The site on this Tctex-1 family protein from Parabasalia posed a problem of mixed chemistry. Its largely helical surface placed acidic and basic side chains among serines, glutamines and a few nonpolar groups, so a nanobody had to cover it while accommodating charges of both signs. All structures and outcomes here came from computational prediction, and no affinity was measured.

Target sequence: MSAPKFETDAVRSITDQSIQSTLNNQVYDHSAVNKWSSEILEMTLRTLCERFPAYKFVSQCLILQKAGGGLHVSSSCYWDSNSDGMVTVRWENESMHCIVSIYGLAVQ

Starting nanobody (VHH): QVQLVQSGGGLVQAGGSLRLSCAASVRTYSEHLMGWYRQAPGKQRELVADINYRGMKDYADSGKGRFTISRDNAKNTVYLQMNRLKPEDTAVYYCHAIGFGETFKMAWGQGTQVTVSS

Residues were numbered sequentially along each chain, without an antibody numbering scheme. Every substitution was in the binder, and each variant was made from, and compared with, the best design so far.

The first variant was Arg54→Met + Gly101→Tyr. Arg54 in CDR2 had formed a salt bridge with target Asp16, and Gly101 in CDR3 had grazed target Met43. The calculation strongly disfavored the pair and gave no reliable binding mode. Methionine could not keep the charge pairing, though added bulk at 101 may also have mattered.

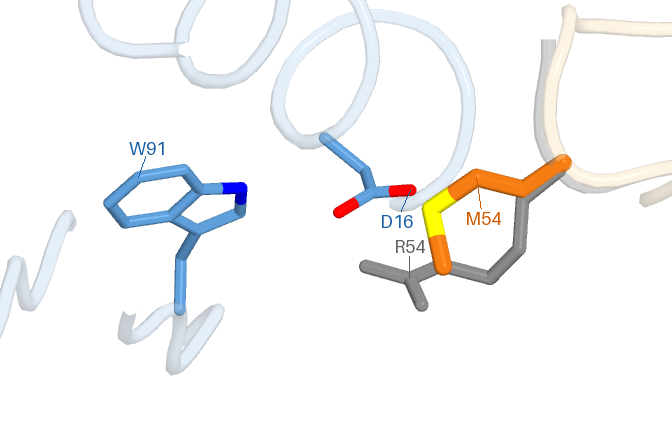
Arg54→Met overlaid on the earlier pose near target Asp16 and Trp91, with the old side chain gray, the new one orange and target residues blue. Each close-up shows one of several predicted models, with close polar atoms joined by dashes; the text follows the consensus of the predictions, so the two can differ.

In Leu33→Phe + Tyr53→Leu, the CDR1 leucine had rested against target Gln17. The CDR2 tyrosine had lain along target Asp16, Gln17 and Gln20, hydrogen-bonding to Asp16 and, through backbone, to Gln17. This variant was heavily disfavored and could not be placed with confidence. Crowding at 33 or a purely nonpolar side chain at 53 could have been responsible.

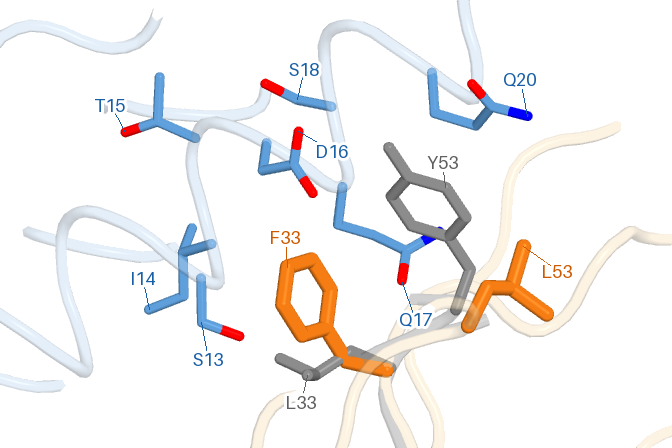
Leu33→Phe + Tyr53→Leu overlaid on the earlier pose near target Ser13, Asp16, Gln17 and Gln20.

Leu33→Phe + Tyr53→Ile altered the same contacts around target Gln17, with a β-branched residue at 53. It too was disfavored by a wide margin, with no dependable pose. Since both variants contained Phe33, the effect of position 53 remained unresolved.

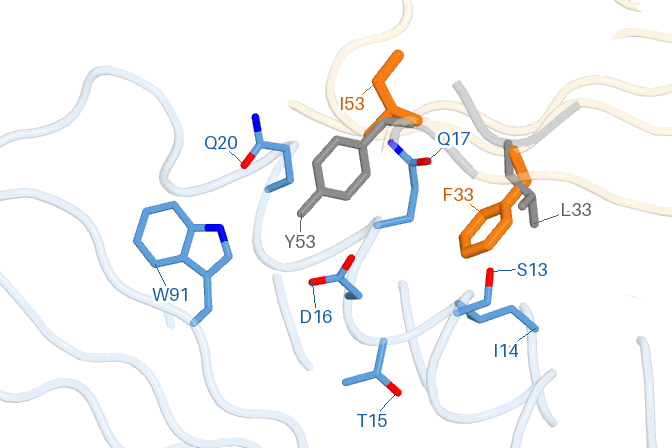
Leu33→Phe + Tyr53→Ile overlaid on the earlier pose near target Ser13, Asp16, Gln17 and Gln20.

Met56→Pro + Phe100→Asn replaced a CDR2 contact with target Ser13 and Asp16 and a CDR3 contact with target Ser21 and Met43. The calculation disfavored it and left its placement uncertain. Both substitutions reduced nonpolar surface, and proline may also have constrained the loop.

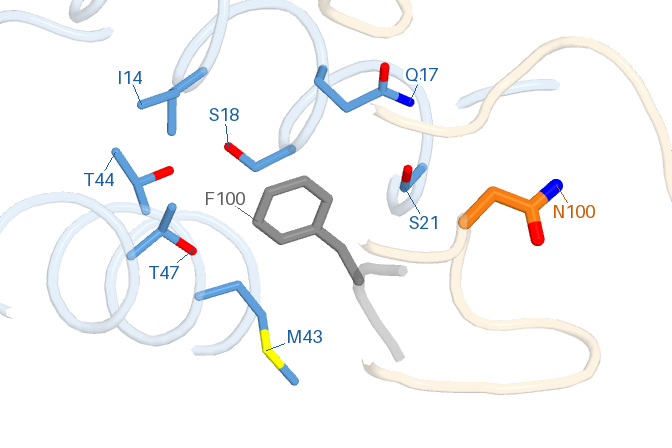
Phe100→Asn overlaid on the earlier pose near target Ile14, Ser21 and Met43.

Leu33→Ile + Asn52→Asp changed residues that both touched target Gln17. Asn52, in CDR2, had also hydrogen-bonded to target Asp16 and the Ser13 backbone. The variant was strongly disfavored, and no credible pose emerged. Aspartate lacked the amide donor and would have put a negative charge beside Asp16, a plausible but unisolated cause.

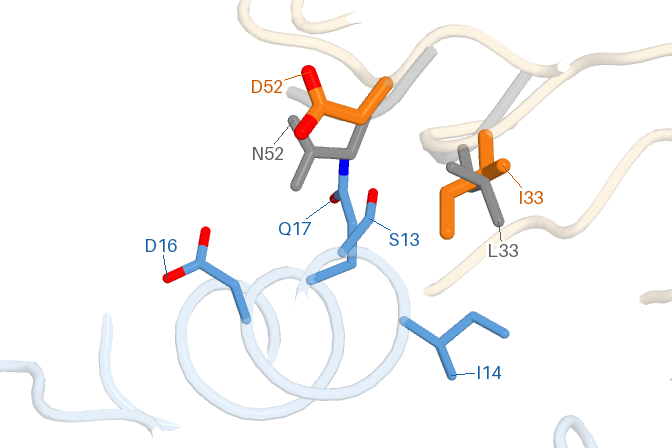
Leu33→Ile + Asn52→Asp with target Ser13, Ile14, Asp16 and Gln17.

In Glu31→Tyr + Phe100→Gly, the CDR1 glutamate had only brushed target Gln17, Gln20, Ser21 and Asn24, whereas Phe100 had leaned on target Ser21 and Met43. The calculation weighed heavily against the pair, which had no trustworthy placement. Deleting the ring seemed the likelier cause.

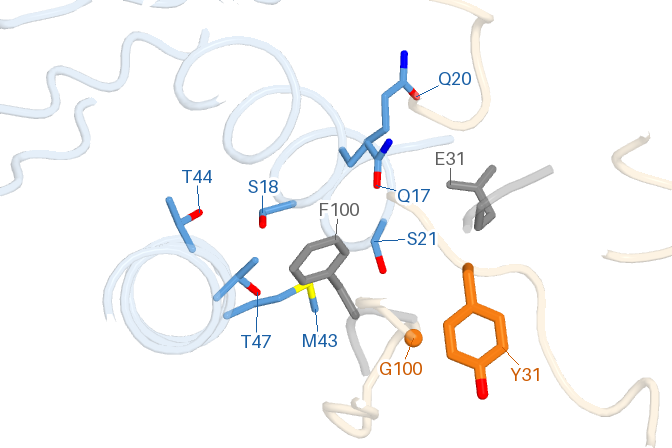
Glu31→Tyr + Phe100→Gly with target Gln17, Gln20, Ser21 and Met43.

Asp50→Glu + Tyr53→His + Phe100→Pro lengthened the CDR2 acid paired with target Arg51 and replaced the rings beside target Asp16 and Met43. It was strongly disfavored. With no reliable pose and several contacts altered at once, the cause could not be assigned.

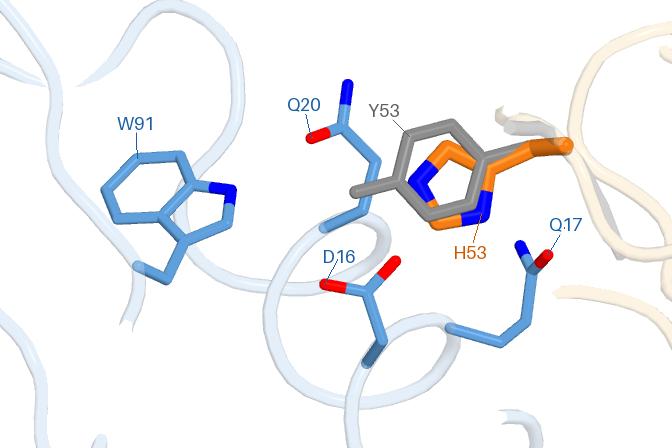
Tyr53→His with target Asp16, Gln17, Gln20 and Trp91.

Glu31→Arg + Asp58→Tyr removed the lightly engaged CDR1 acid and a CDR2 acid that had touched target Ala10 and bridged to target Arg51, but also sat near target Glu7. The calculation strongly favored this variant, and both substitutions were carried forward. Tyr58 lay against target Glu7, Asp9 and Ala10, Arg31 only skimmed target Gln17 and Ser21, and Phe100 gained contact with target Ile14. Relieving repulsion and adding a broad ring plausibly outweighed the lost salt bridge, although neither substitution was tested alone.

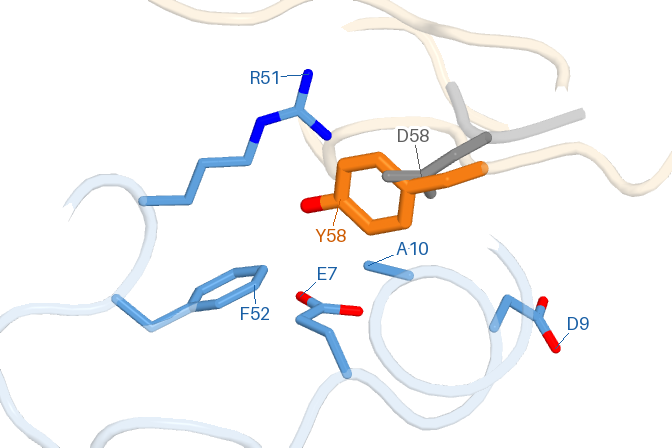
Asp58→Tyr with target Glu7, Asp9, Ala10 and Arg51.

Tyr53→Asn + Phe100→Gln put amides in place of Tyr53, beside target Asp16, and Phe100, which now touched target Ile14, Gln17, Ser18 and Met43. The pair was sharply disfavored and yielded no convincing pose. Glutamine was probably a poor match for the nonpolar Ile14 and Met43.

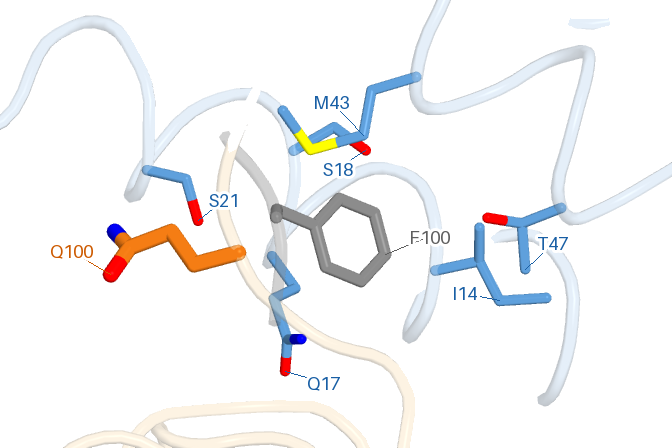
Phe100→Gln with target Ile14, Gln17, Ser18 and Met43.

In Leu33→Phe + Lys105→Asp, the leucine had lightly touched target Ser13, Ile14, Gln17 and Arg51, while the CDR3 lysine had no persistent contact. The calculation strongly disfavored the variant. Phe33 pressed more closely on those residues and Arg31 gained a backbone hydrogen bond to Gln17, but Phe100 lost Ile14. The new ring may have displaced Phe100, though the charge reversal at 105, still out of contact, could have contributed.

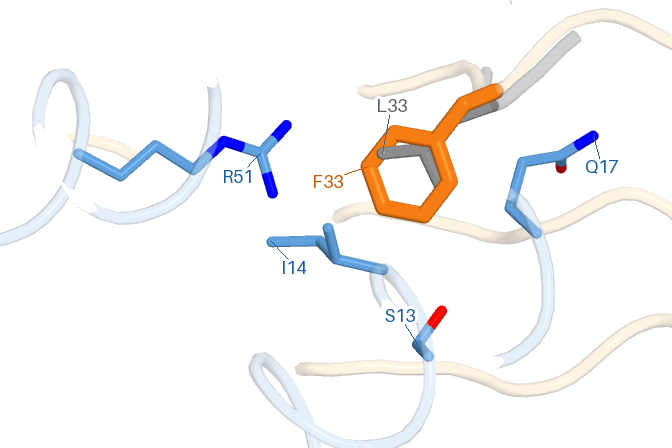
Leu33→Phe with target Ser13, Ile14, Gln17 and Arg51.

Tyr53→Ser + Phe100→Asn shortened the side chains lying along target Asp16 and over target Ile14 and Met43. This variant was disfavored. Ser53 hydrogen-bonded to target Gln17 and Arg54 settled against target Asp16 and Gln20, but Asn100 made no lasting contact. CDR2 thus appeared to compensate where CDR3 did not.

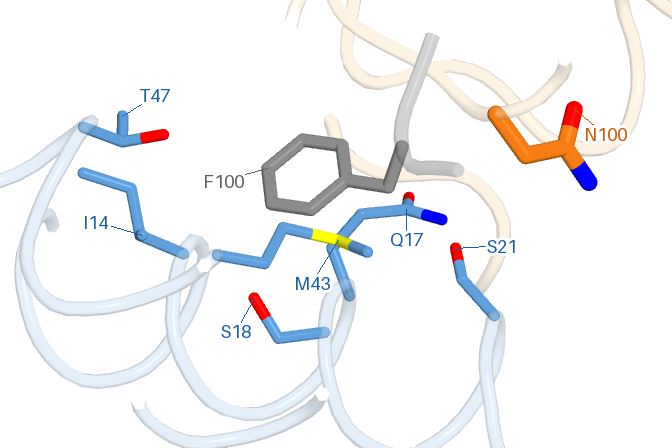
Phe100→Asn with target Ile14, Gln17, Ser18 and Met43.

His32→Phe + Tyr53→Ser + Met56→Ile changed a CDR1 residue grazing target Gln17, the tyrosine beside target Asp16, and the methionine touching target Arg12, Ser13 and Asp16. The calculation was essentially indifferent, so the variant was not retained. Phe32 stayed peripheral, Ser53 and Arg54 behaved as before, and Ile56 kept its neighbors while adding a backbone hydrogen bond to Ser13. Binder Met106 also reached target Glu50. Tolerance of Ser53 here suggested that Asn100 had caused the preceding decline.

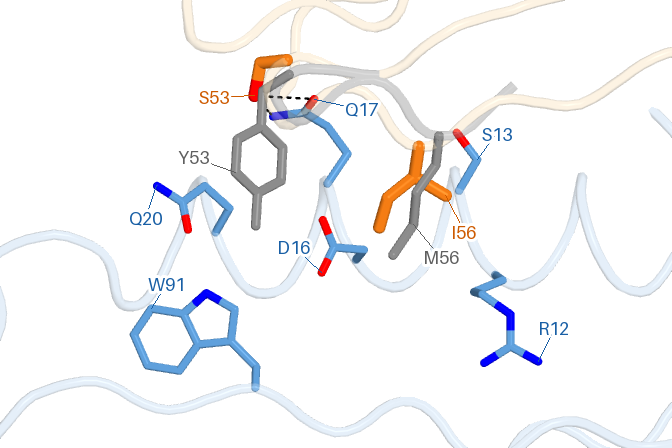
Tyr53→Ser + Met56→Ile with target Arg12, Ser13, Asp16, Gln17 and Gln20.

Tyr53→Pro + Phe100→Gly removed the rings covering target Asp16 and Gln20 and target Ile14 and Met43. It was heavily disfavored, with no well-defined pose. Besides the lost surface, both new residues could have altered loop conformation.

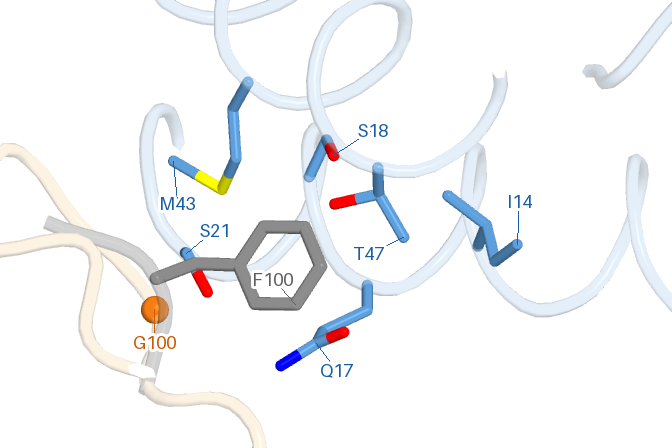
Phe100→Gly with target Ile14, Gln17, Ser18 and Met43.

Tyr53→Phe + Tyr58→Asn + Ile98→Val changed the hydrogen-bond partner of target Asp16, the ring over target Glu7, Asp9 and Ala10, and a CDR3 residue grazing target Thr47 and Arg51. The calculation strongly disfavored it, and the pose shifted. Phe53 kept only Gln17 and Gln20, Asn58 only Asp9, and Val98 met Thr47. Binder Tyr37 and His96 gained Arg51 as Leu47 lost it, and Leu33 gained target Ile14, while Asn52 lost its hydrogen bond and Met56 its contact with target Ser13. A loosened CDR2 was the likely explanation.

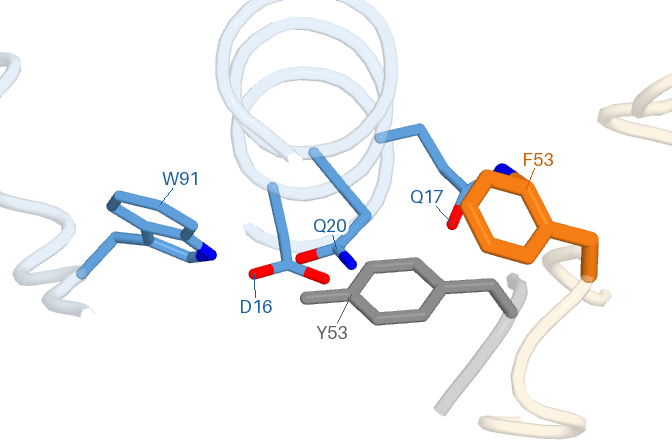
Tyr53→Phe with target Asp16, Gln17, Gln20 and Trp91.

His96→Asn + Gly101→Asp + Thr103→Ser lay entirely in CDR3. His96 had brushed target Arg51, Gly101 had brushed target Met43, and Thr103 had no stable contact. The variant was favored by the calculation and became the best design so far. Asp101 still only grazed Met43, Asn96 and Ser103 had no steady partners, and binder Ser30 gained a backbone hydrogen bond to target Gln17. These contacts did little to explain the gain.

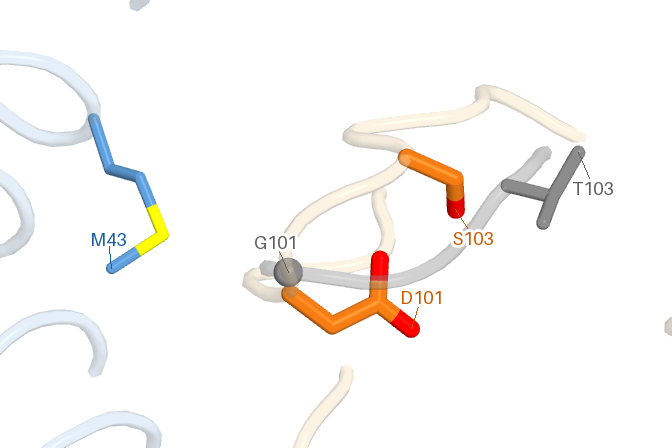
Gly101→Asp + Thr103→Ser with target Met43.

In Met56→Leu + Ile98→Gln, the methionine had touched target Arg12, Ser13 and Asp16, with a backbone hydrogen bond to Ser13, and the isoleucine had skimmed target Arg51. The calculation favored the pair, and both were kept. Leu56 preserved those contacts, while Gln98 had no consistent partner. A less flexible side chain at 56 or a polar one at 98 may have helped, but the contacts did not show why.

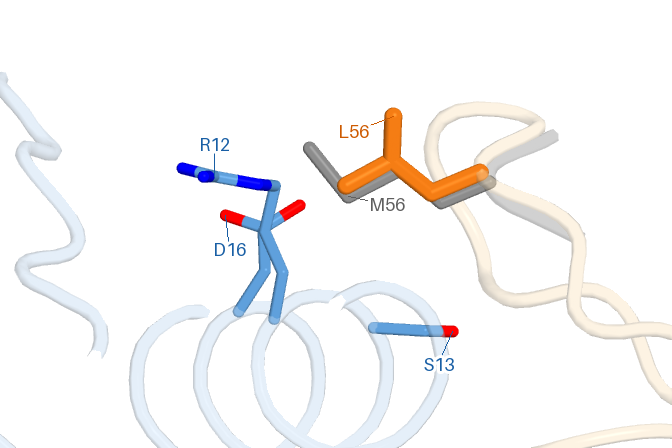
Met56→Leu with target Arg12, Ser13 and Asp16.

His32→Tyr + Tyr58→Lys replaced the histidine at the edge of target Gln17 and the ring across target Glu7, Asp9 and Ala10. It was disfavored by a large margin. Tyr32 remained peripheral, and Lys58 formed a salt bridge with Glu7 and kept Ala10 but lost Asp9. Binder Asp61 no longer sat near Glu7, and Phe100 lost a backbone hydrogen bond to target Ser21. Charge pairing apparently did not replace the ring's coverage.

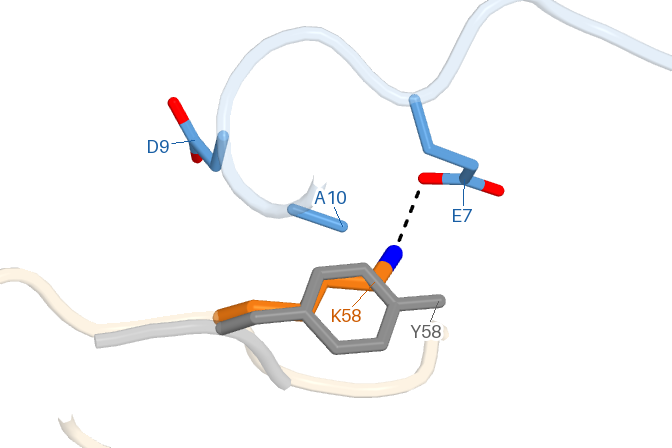
Tyr58→Lys with target Glu7, Asp9 and Ala10.

Tyr53→Gly + Lys57→Ile removed the side chain along target Asp16, Gln17 and Gln20 and changed a CDR2 lysine that grazed target Asp9. The calculation showed no clear preference, and neither substitution was adopted. Gly53 kept the backbone hydrogen bond to Gln17, and Ile57 still only grazed Asp9. Arg54 reached Gln20 and binder Tyr37 hydrogen-bonded to target Arg51, while Asn52 lost its packing against target Ser13. As with serine, Arg54 seemed to fill part of the vacated space.

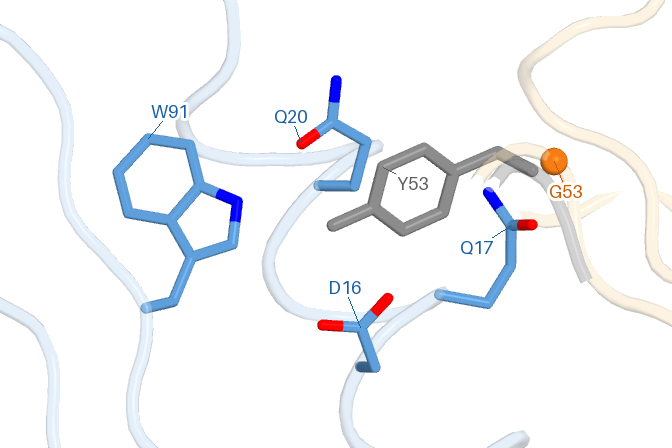
Tyr53→Gly with target Asp16, Gln17, Gln20 and Trp91.

The best design overall carried Glu31→Arg + Met56→Leu + Asp58→Tyr + His96→Asn + Ile98→Gln + Gly101→Asp + Thr103→Ser. It was strongly favored over the start, and its interface was predicted with confidence.

Final nanobody: QVQLVQSGGGLVQAGGSLRLSCAASVRTYSRHLMGWYRQAPGKQRELVADINYRGLKYYADSGKGRFTISRDNAKNTVYLQMNRLKPEDTAVYYCNAQGFDESFKMAWGQGTQVTVSS

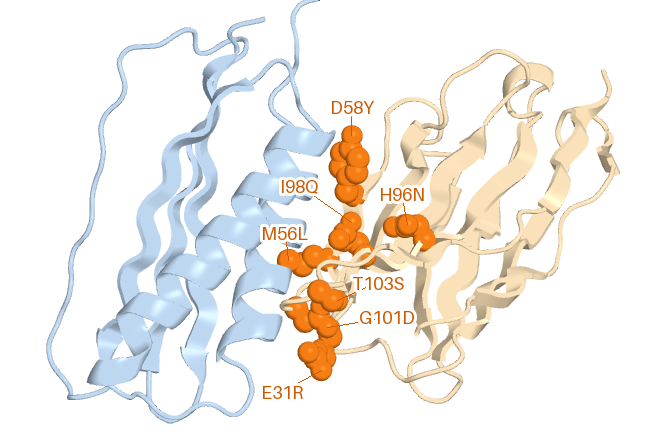
The final complex, with the target pale blue, the binder pale orange and side chains that differ from the start as orange spheres.

Taken together, the predictions favored aromatic residues at both ends of the site: binder Tyr58 across target Glu7, Asp9 and Ala10, and binder Phe100 against target Ile14 and Met43, with binder Phe104 beside target Met43 and Arg46. Between them, the favored designs met target Asp16 with a hydrogen-bond donor at 52 and a cation at 54, and covered target Arg12 and Ser13 with an aliphatic residue at 56. Binder Asp50 and Leu47 engaged target Arg51. At binder position 53, tyrosine was retained, but serine or glycine was tolerated in some combinations, both preserving the backbone hydrogen bond to target Gln17.

Although always tested alongside other substitutions, the choices the predictions argued against were small or polar residues at binder position 100, Asp, Asn or Lys at 58, an acid at 52, loss of the charge at 54, and replacement of Leu33, particularly by a bulky ring.